# Side-chain replacements in a minibinder against a Pseudomonas flavin reductase-like protein

The binding site on this Pseudomonas flavin reductase-like domain-containing protein posed a problem of mixed chemistry. Its loops carried several positive charges, among hydroxyl groups, acidic side chains and aromatic rings. A 63-residue minibinder had to meet this surface with two helices and their connecting loop. All structures and effects on binding were computed, and none was tested experimentally.

Target sequence: MFDFIQTEAVPRQDYHDGMARLAAGVCIITTRVNGHPEGMTATSVCSVSDAPPTLLVCLNQRSSTFQACLESEILSVNVLGPHATELSEIFAKPRSTVEKFSFGQWHTGTTGSPLLTDALVIFDCRIVATHRVHSHGVLFCEPVSVQIGSAHEGLGYFNRRFIRMAAH

Starting binder: MEITERTKRLYIILAILEAAMKELKELYDEDDKNDPFGGNNEEIVIAFDELQIAERKVYKLLQ

The predicted pose of the binder on its target:
Amino acid sequence: MFDFIQTEAVPRQDYHDGMARLAAGVCIITTRVNGHPEGMTATSVCSVSDAPPTLLVCLNQRSSTFQACLESEILSVNVLGPHATELSEIFAKPRSTVEKFSFGQWHTGTTGSPLLTDALVIFDCRIVATHRVHSHGVLFCEPVSVQIGSAHEGLGYFNRRFIRMAAH
Amino acid sequence: MEITERTKRLYIILAILEAAMKELKELYDEDDKNDPFGGNNEEIVIAFDELQIAERKVYKLLQ
């Protein structure tokens, strides 16, 4: 539970403009509940700890993916390679889950979540804690497996544009 | 197979939900300023998701 200090909020446009300058890796968050897959595109992934390995994901709590995650208590973080812009856009758009998962190649992970076969990295996770903060929920996740693909470049988002990210 | 009045009404509700979801998809796709990670059309994506959840609940009533 967080205790928040109440302050006058900055204008939403200033916040959005500022966050657009924070380059982020593009991911697809997936889960499965009662045989039904769910997924959405997100950049709100952050490492929390390596002992034990823990990451967080922030999702709009009204999204079908967040609701599915609360029920399933599992999720996968599919970190995208540079050629996955179209897949990223499909999972960010108002599309049925049947249509979304007809794009890309998926297989089922140990937890039951859909895993993207061509992902740069896959974190197959159990959700260990959830905290709701205003419009979003923070999902704390412990990976049960990590799969590193053959690609060595990532898909990023910066200044409201998809970018290719390469290691030096 | 015999279709009851209840079943006919459930299919009508599904058709209405699917039509609403289609319109939301089209409104989103018509805007060339969509931001996949926020912006003014995020509520369309959320509304679509909420309708999809409702659709699944109606399908359960047919089983």
């Amino acid at each position: 539970m967080f205790d928040f200090i109440q302050t006058e909020a900055v204008p939403r446009q200033d916040y959005h403009d500022g966050m657009a300058r924070l380059a982020a890796g593009v991911c697809i968050i997936t889960t499965r509940v009662n045989g039904h897959p769910e997924g959405m595109t997100a950049t709100s992934v952050c490492s929390v700890s390596d002992a034990p390995p823990t990451l967080l994901v922030c999702l709009n709590q009204r999204s079908s993916t967040f609701q599915a995650c609360l029920e399933s208590e599992i999720l996968s973080v599919n970190v995208l390679g540079p050629h996955a812009t179209e897949l990223s856009e499909i999972f960010a758009k108002p599309r049925s889950t049947v249509e979304k998962f007809s794009f890309g190649q998926w297989h089922t992970g140990t937890t039951g979540s859909p895993l993207l076969t061509d992902a740069l990295v896959i974190f197959d996770c159990r959700i260990v804690a959830t905290h709701r903060v205003h419009s979003h929920g923070v999902l704390f996740c412990e990976p049960v497996s990590v799969q590193i693909g053959s690609a060595h470049e990532g898909l990023g988002y910066f200044n409201r544009r998809f970018i290719r990210m390469a290691a030096h | 197979m015999e279709i009851t009045e209840r079943t006919k009404r459930l299919y009508i509700i599904l058709a209405i939900l699917e039509a609403a979801m289609k319109e939301l998809k089209e409104l989103y796709d018509e805007d060339d300023k969509n931001d996949p990670f926020g912006g003014n059309n995020e509520e369309i994506v959320i509304a679509f998701d909420e309708l999809q959840i409702a659709e699944r609940k109606v399908y359960k009533l047919l089983q």

Each step made replacements in the working design, the best binder up to that point.

## 1. Positions 25, 38 and 46

With lysine 25 to serine, glycine 38 to aspartate and isoleucine 46 to alanine, predicted binding strength grew. In the first helix, Lys25 had paired with target Glu99 but lay against the like charge of target Arg95. Ser25 instead hydrogen-bonded to that arginine and the target's Pro94 backbone. In the loop, Asp38 added a salt bridge to target Arg160 and packing against target His16. In the second helix, Ala46 kept only the contact with target Arg62. Better charge matching probably contributed, and all three replacements were carried forward.

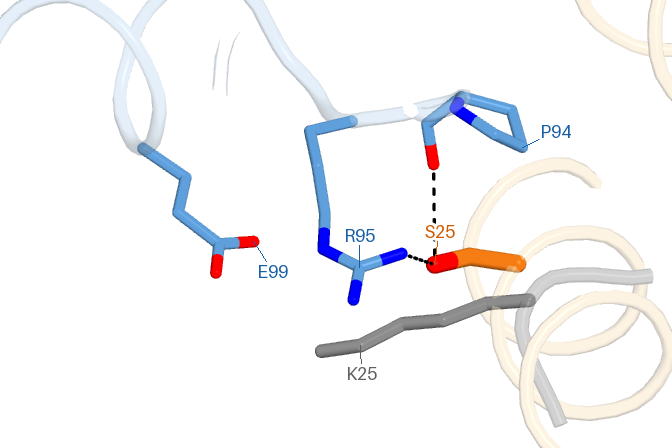
Lysine 25 (gray) to serine (orange), with target Pro94, Arg95 and Glu99 (blue). The close-ups each come from a single predicted structure, whose polar contacts are dashed; some don't hold up in repeat predictions, and the text doesn't count them.

## 2. Positions 28, 29 and 37

Tyrosine 28 to phenylalanine, aspartate 29 to proline and phenylalanine 37 to histidine were predicted to destabilize the complex greatly. Phe28 preserved the old packing, but Pro29 lost the salt bridge to target Arg95 and may have strained the helix. His37 left the target patch of Thr41, Thr43, Tyr157 and Phe162 for target His16.

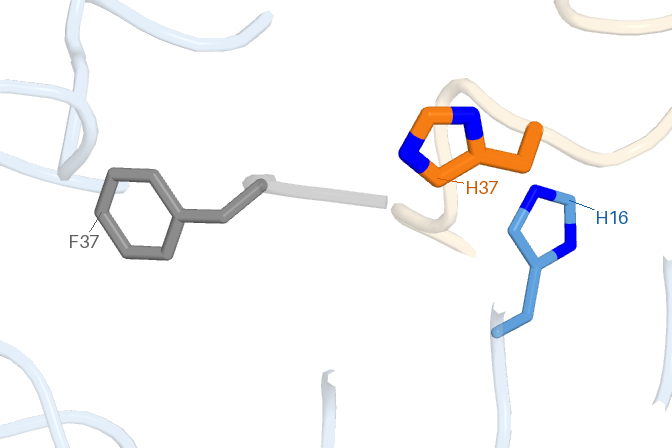
Phenylalanine 37 to histidine near target His16, with the old binder overlaid on the new pose.

## 3. Positions 28, 46 and 49

After tyrosine 28 to methionine, alanine 46 to methionine and aspartate 49 to glutamate, computed binding deteriorated sharply versus the working design. Met28 touched target Pro94 but no longer Lys93, and binder Ser25 lost its hydrogen bond to target Arg95. Met46 and Glu49 kept their predecessors' partners, so the contacts explained little of so large a loss.

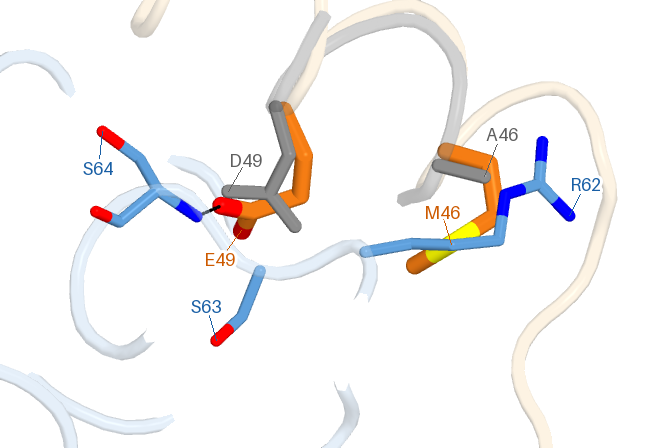
Aspartate 49 to glutamate and alanine 46 to methionine, with target Arg62, Ser63 and Ser64.

## 4. Positions 29, 42 and 49

Modeling suggested that, with aspartate 29 to glutamate, glutamate 42 to lysine and aspartate 49 to asparagine, the binder lost much affinity. Glu29 reached both Lys93 and Arg95 of the target, but Lys42 turned a salt bridge with target Arg12 into a meeting of like charges. Asn49 kept the aspartate's contacts without its charge. A less acidic second helix probably suited this basic surface poorly.

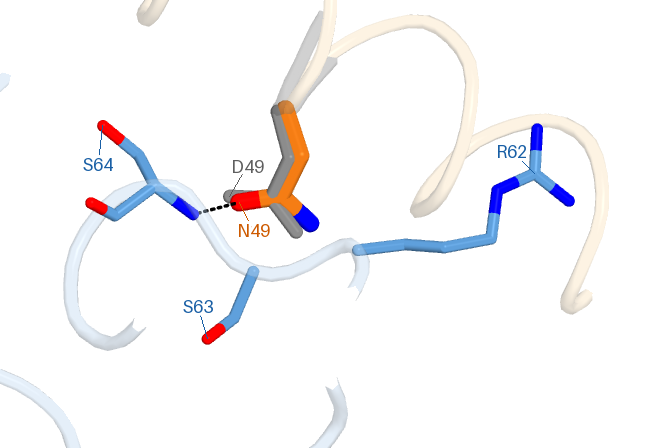
Aspartate 49 to asparagine, with target Arg62, Ser63 and Ser64.

## 5. Positions 35, 48 and 56

The variant with aspartate 35 to arginine, phenylalanine 48 to tyrosine and arginine 56 to tryptophan was expected to bind far worse. Arg35 gave up the salt bridge to target Arg160. Arg56 had paired with target Glu38 and hydrogen-bonded to target Ser64, whereas the uncharged Trp56 only grazed the surface. A new hydrogen bond from Tyr48 to the target's Ser96 backbone apparently could not compensate.

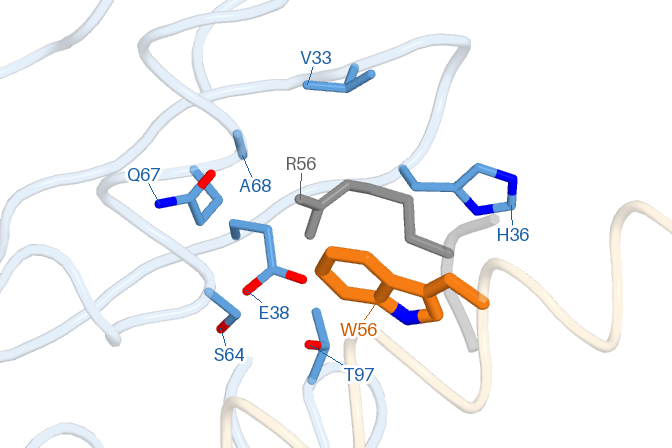
Arginine 56 to tryptophan, with target residues including Val33, Glu38, Ser64 and Thr97.

## 6. Positions 37, 46 and 48

With phenylalanine 37 to glutamate, alanine 46 to phenylalanine and phenylalanine 48 to histidine, predicted binding strength stayed about level. Glu37 made no lasting contact, Phe46 lay against target Asn60 and Arg62, and His48 kept the packing on target Pro94 and Arg95. Gains elsewhere, including a hydrogen bond from binder Gln52 to target Glu38, may have offset the lost ring. The working design was unchanged.

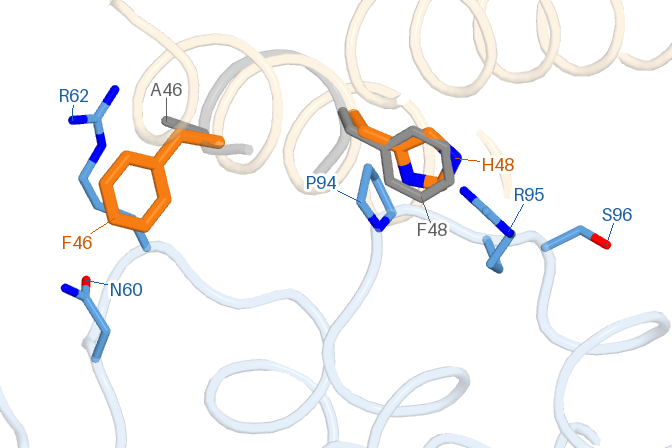
Phenylalanine 48 to histidine and alanine 46 to phenylalanine, with target Asn60, Arg62 and Pro94 through Ser96.

## 7. Positions 25, 28 and 53

Serine 25 to methionine, tyrosine 28 to leucine and isoleucine 53 to glycine severely destabilized the modeled complex. No reliable pose emerged, so the new contacts were unknown. Ser25 and Tyr28 had both engaged target Pro94, while Ile53 had rested on target Ser64 and Gln67, packing that glycine has no side chain to supply.

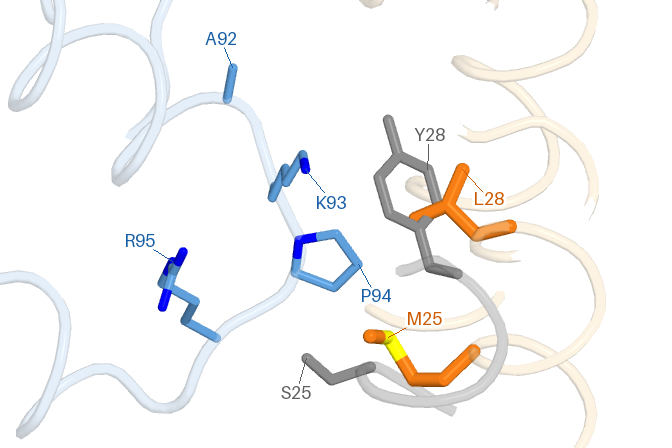
Serine 25 to methionine and tyrosine 28 to leucine, with target Ala92 through Arg95.

## 8. Positions 36, 37 and 56

After proline 36 to glycine, phenylalanine 37 to tyrosine and arginine 56 to leucine, computed binding fell below that of the working design. Neither Gly36 nor Tyr37 held the target steadily, perhaps because glycine loosened the loop. Leu56 packed against target His36 and Ala68 but could not replace the salt bridge to target Glu38.

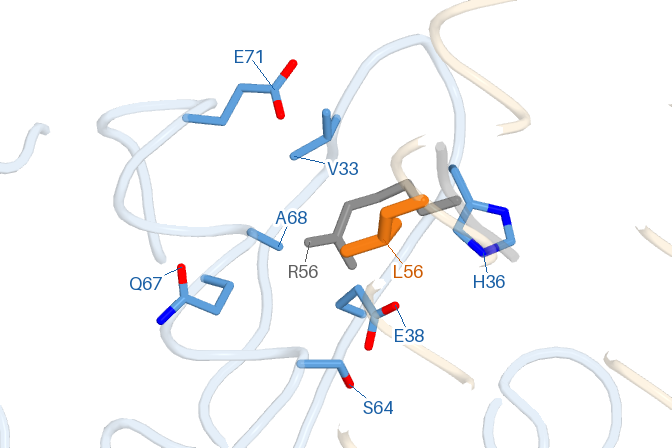
Arginine 56 to leucine, with target residues including His36, Glu38 and Ala68.

## 9. Positions 25, 29 and 52

Modeling suggested that serine 25 to tryptophan, aspartate 29 to tyrosine and glutamine 52 to histidine cost the binder much affinity. It could not be placed with confidence. Ser25 and Asp29 had made polar contacts with target Arg95, and Gln52 had touched target Ser64. Crowding by three rings was plausible but unconfirmed.

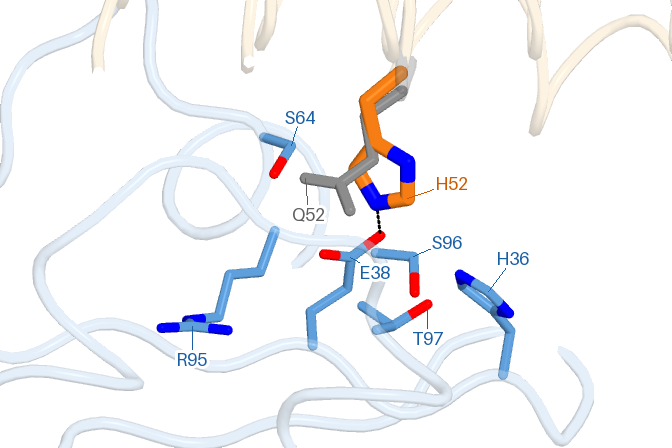
Glutamine 52 to histidine, with target residues including Glu38, Ser64 and Thr97.

## 10. Positions 48, 49 and 63

The variant with phenylalanine 48 to serine, aspartate 49 to glutamate and glutamine 63 to lysine was expected to bind worse. The small Ser48 reached target Pro94 but not Arg95, which also lost its bonds to binder Ser25 and Asp29. Glu49 kept the existing contacts and binder position 63 still made none, pointing to a looser hold on that arginine.

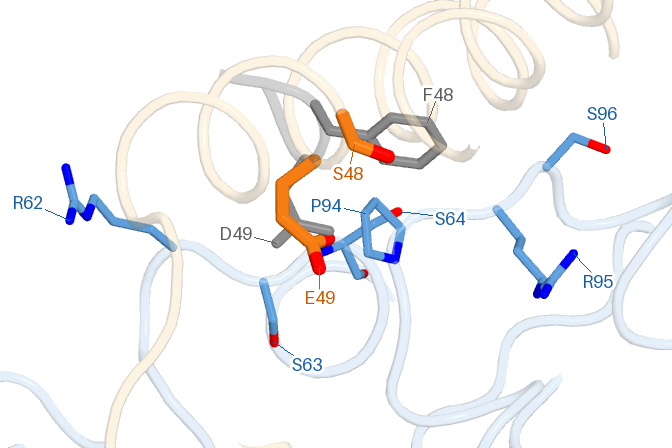
Aspartate 49 to glutamate and phenylalanine 48 to serine, with target Arg62 through Ser64 and Pro94 through Ser96.

## 11. Positions 25, 52 and 60

With serine 25 to tyrosine, glutamine 52 to leucine and lysine 60 to histidine, predicted binding strength shrank greatly. Tyr25 traded hydrogen bonds for packing on target Pro94, Leu52 met target Ser96 instead of Ser64, and His60 lost the salt bridge to target Glu71. The binder shifted, possibly to accommodate the tyrosine.

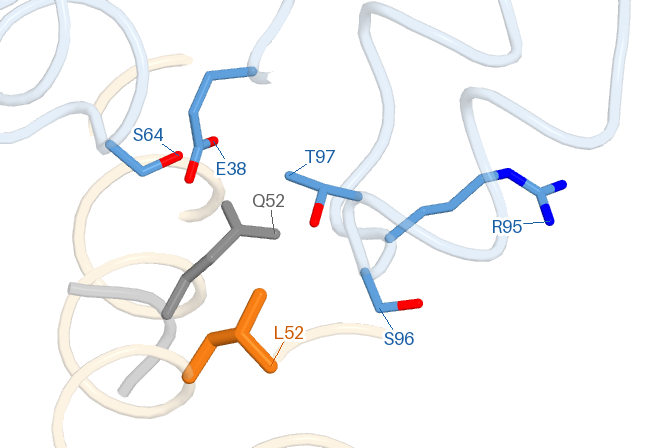
Glutamine 52 to leucine, with target residues including Glu38, Ser64 and Ser96.

## 12. Positions 37, 48 and 49

Phenylalanine 37 to tryptophan, phenylalanine 48 to tyrosine and aspartate 49 to glutamate were predicted to destabilize the complex. Trp37 hydrogen-bonded to target Tyr157 but lost target Phe162. Tyr48 added hydrogen bonds to the target backbone at Arg95 and Ser96, and Glu49 kept the same partners. The contacts gave no clear explanation, although new hydrogen bonds need not repay the cost of shedding water.

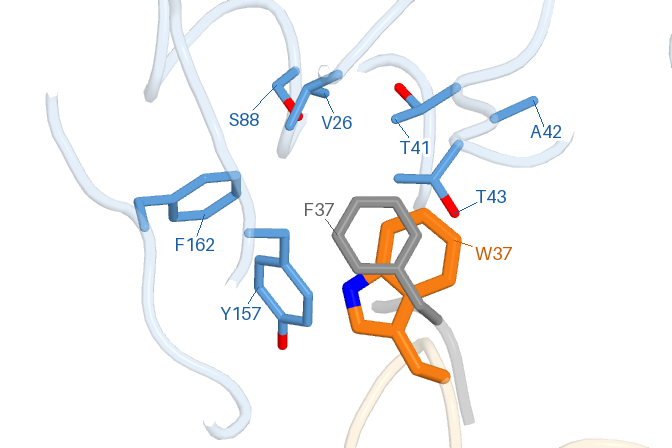
Phenylalanine 37 to tryptophan, with target residues including Thr41, Thr43, Tyr157 and Phe162.

## 13. Positions 15, 37 and 48

After alanine 15 to glycine, phenylalanine 37 to glutamate and phenylalanine 48 to histidine, computed binding held roughly steady versus the working design, which was retained. Neither Gly15 nor Glu37 engaged the target, His48 kept the old packing, and binder Gln52 again hydrogen-bonded to target Glu38. The resemblance to step 6 suggested that Phe46 had been dispensable there.

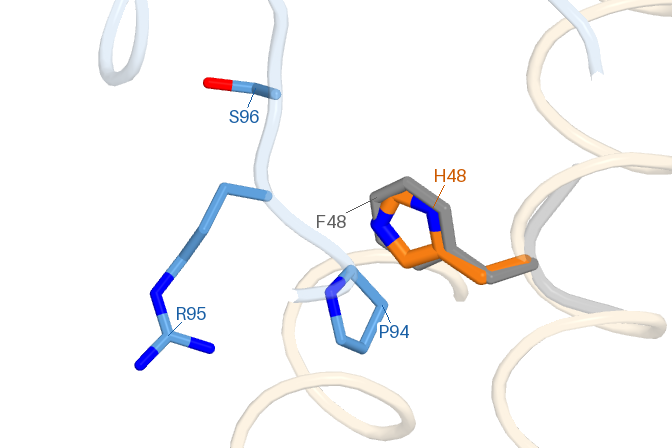
Phenylalanine 48 to histidine, with target Pro94, Arg95 and Ser96.

## 14. Positions 12, 49 and 52

Modeling indicated that, with isoleucine 12 to alanine, aspartate 49 to serine and glutamine 52 to aspartate, affinity dropped steeply. Ser49 lost the hydrogen bond to the target's Ser64 backbone, Asp52 brought a like charge near target Glu38, and binder Arg56 lost much of its contact. Ala12 lay outside the interface but may have weakened the binder's own packing.

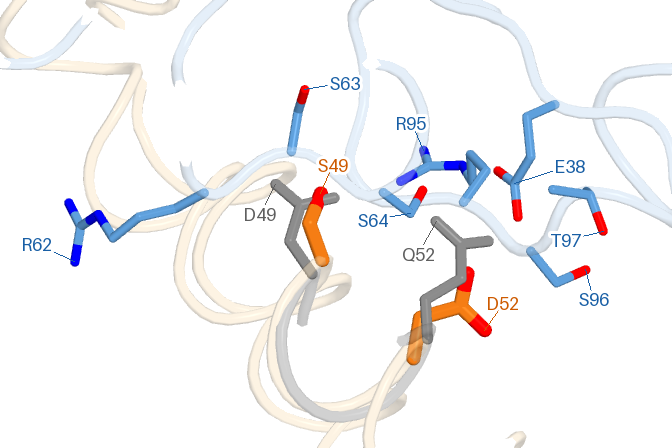
Glutamine 52 to aspartate and aspartate 49 to serine, with target residues including Glu38, Ser63 and Ser64.

## 15. Positions 25, 48 and 49

The variant with serine 25 to isoleucine, phenylalanine 48 to methionine and aspartate 49 to glycine was expected to bind much worse. Its pose was too uncertain to assign contacts. Removing the groups that had hydrogen-bonded to target Pro94, Arg95 and Ser64 may have loosened both helices at once.

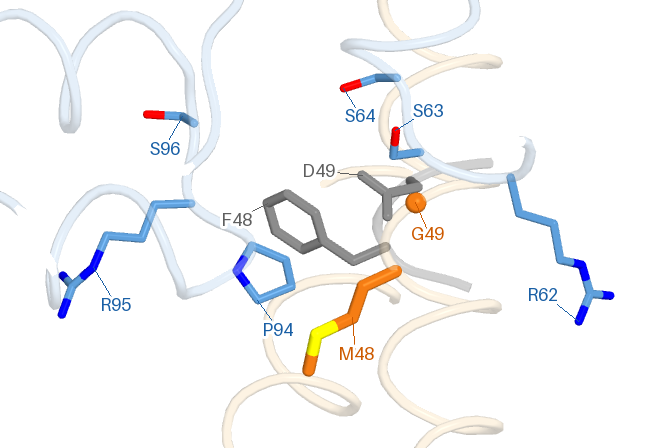
Aspartate 49 to glycine and phenylalanine 48 to methionine, with target Arg62 through Ser64 and Pro94 through Ser96.

## 16. Positions 29, 49 and 52

With aspartate 29 to glutamate, aspartate 49 to tryptophan and glutamine 52 to aspartate, predicted binding strength shrank. Glu29 again bridged target Lys93 and Arg95. Trp49 spread over target Asn60, Arg62 and Ser63 but gave up the backbone hydrogen bond. Asp52 bonded to target Ser64, yet probably suffered repulsion from nearby target Glu38.

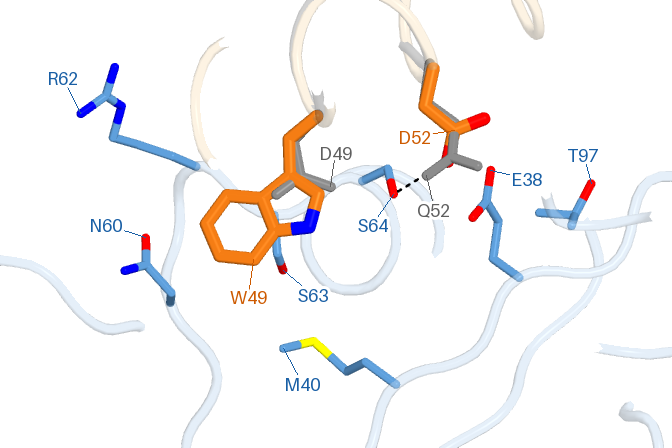
Glutamine 52 to aspartate and aspartate 49 to tryptophan, with target residues including Glu38, Asn60, Arg62 and Ser64.

## 17. Positions 11, 35 and 48

Tyrosine 11 to arginine, aspartate 35 to tyrosine and phenylalanine 48 to histidine stabilized the modeled complex. Arg11 made no lasting contact, and His48 packed as phenylalanine had. Tyr35 lost the aspartate's polar bonds but stayed against target Arg160, a suitable partner for an aromatic ring. The loop resettled: Pro36 took over target Phe162 from Phe37, which gained target Ala42, and the Asp38 backbone hydrogen-bonded to target His16. No single replacement could be credited, and all three entered the working design.

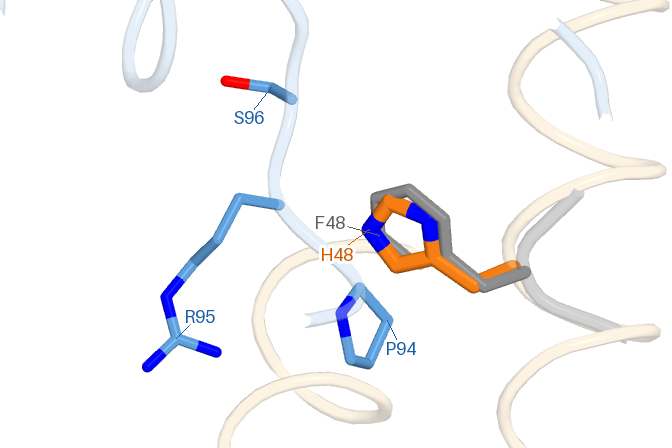
Phenylalanine 48 to histidine, beside target Pro94, Arg95 and Ser96.

## 18. Positions 36, 38 and 53

After proline 36 to asparagine, aspartate 38 to tyrosine and isoleucine 53 to valine, computed binding deteriorated greatly versus the new working design. Val53 still touched target Ser64 and Gln67, but Asn36 and Tyr38 disengaged, and binder Tyr35 and Phe37 lost packing too. The loop probably suffered from losing its rigid proline, its salt bridge to target Arg160, or both.

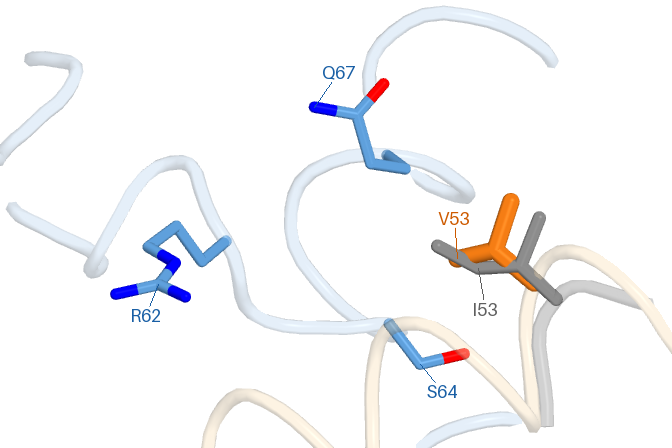
Isoleucine 53 to valine, with target Arg62, Ser64 and Gln67.

## 19. Positions 42, 46 and 60

Modeling suggested that, with glutamate 42 to aspartate, alanine 46 to leucine and lysine 60 to arginine, the binder lost affinity. Arg60 kept the salt bridge to target Glu71, and Leu46 packed against target Asn60 and Arg62. However, the shorter Asp42 no longer reached target Arg12, and binder Asp38 released target His16 and Arg160. These losses probably outweighed the added packing.

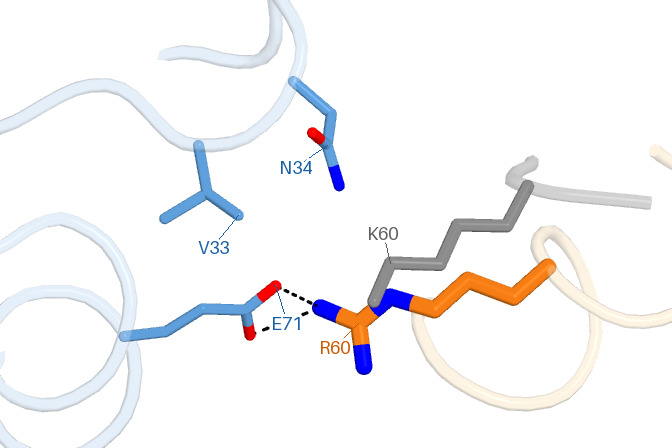
Lysine 60 to arginine, with target Val33, Asn34 and Glu71.

## The resulting design and the target's preferences

The design from step 17, which included the step 1 replacements, was the best overall and was predicted to bind far better than the starting binder, through a confidently modeled interface.

Final binder: MEITERTKRLRIILAILEAAMKELSELYDEDDKNYPFDGNNEEIVAAHDELQIAERKVYKLLQ

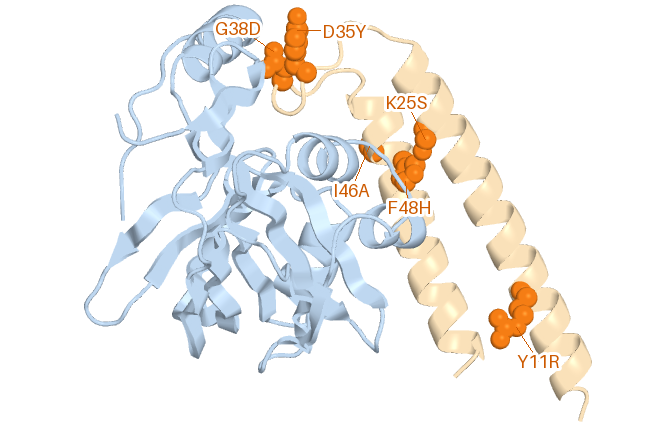
The final complex, with the target pale blue, the binder pale orange and side chains that differ from the start as orange spheres.

Because replacements came in groups, preferences at single positions were inferences. Around the target's Lys93 to Arg95 loop, the predictions favored a binder with a small polar Ser25, an aromatic Tyr28, an acidic Asp29 and histidine or phenylalanine at 48. In the binder's loop, they favored Tyr35 and Asp38 against target Arg160, with Pro36 and Phe37 against target Tyr157, although glutamate at 37 was tolerated alongside His48.

Along the second helix, the predictions favored matched charges: binder Glu42 with target Arg12, binder Arg56 with target Glu38, and binder Lys60 with target Glu71. Around target Ser64, they favored a hydrogen-bonding Asp49, a neutral polar Gln52 and an aliphatic Ile53. They argued against bulk at binder position 25, positive charge at 42, negative charge at 52, and the removal of Pro36, Asp49 or Arg56.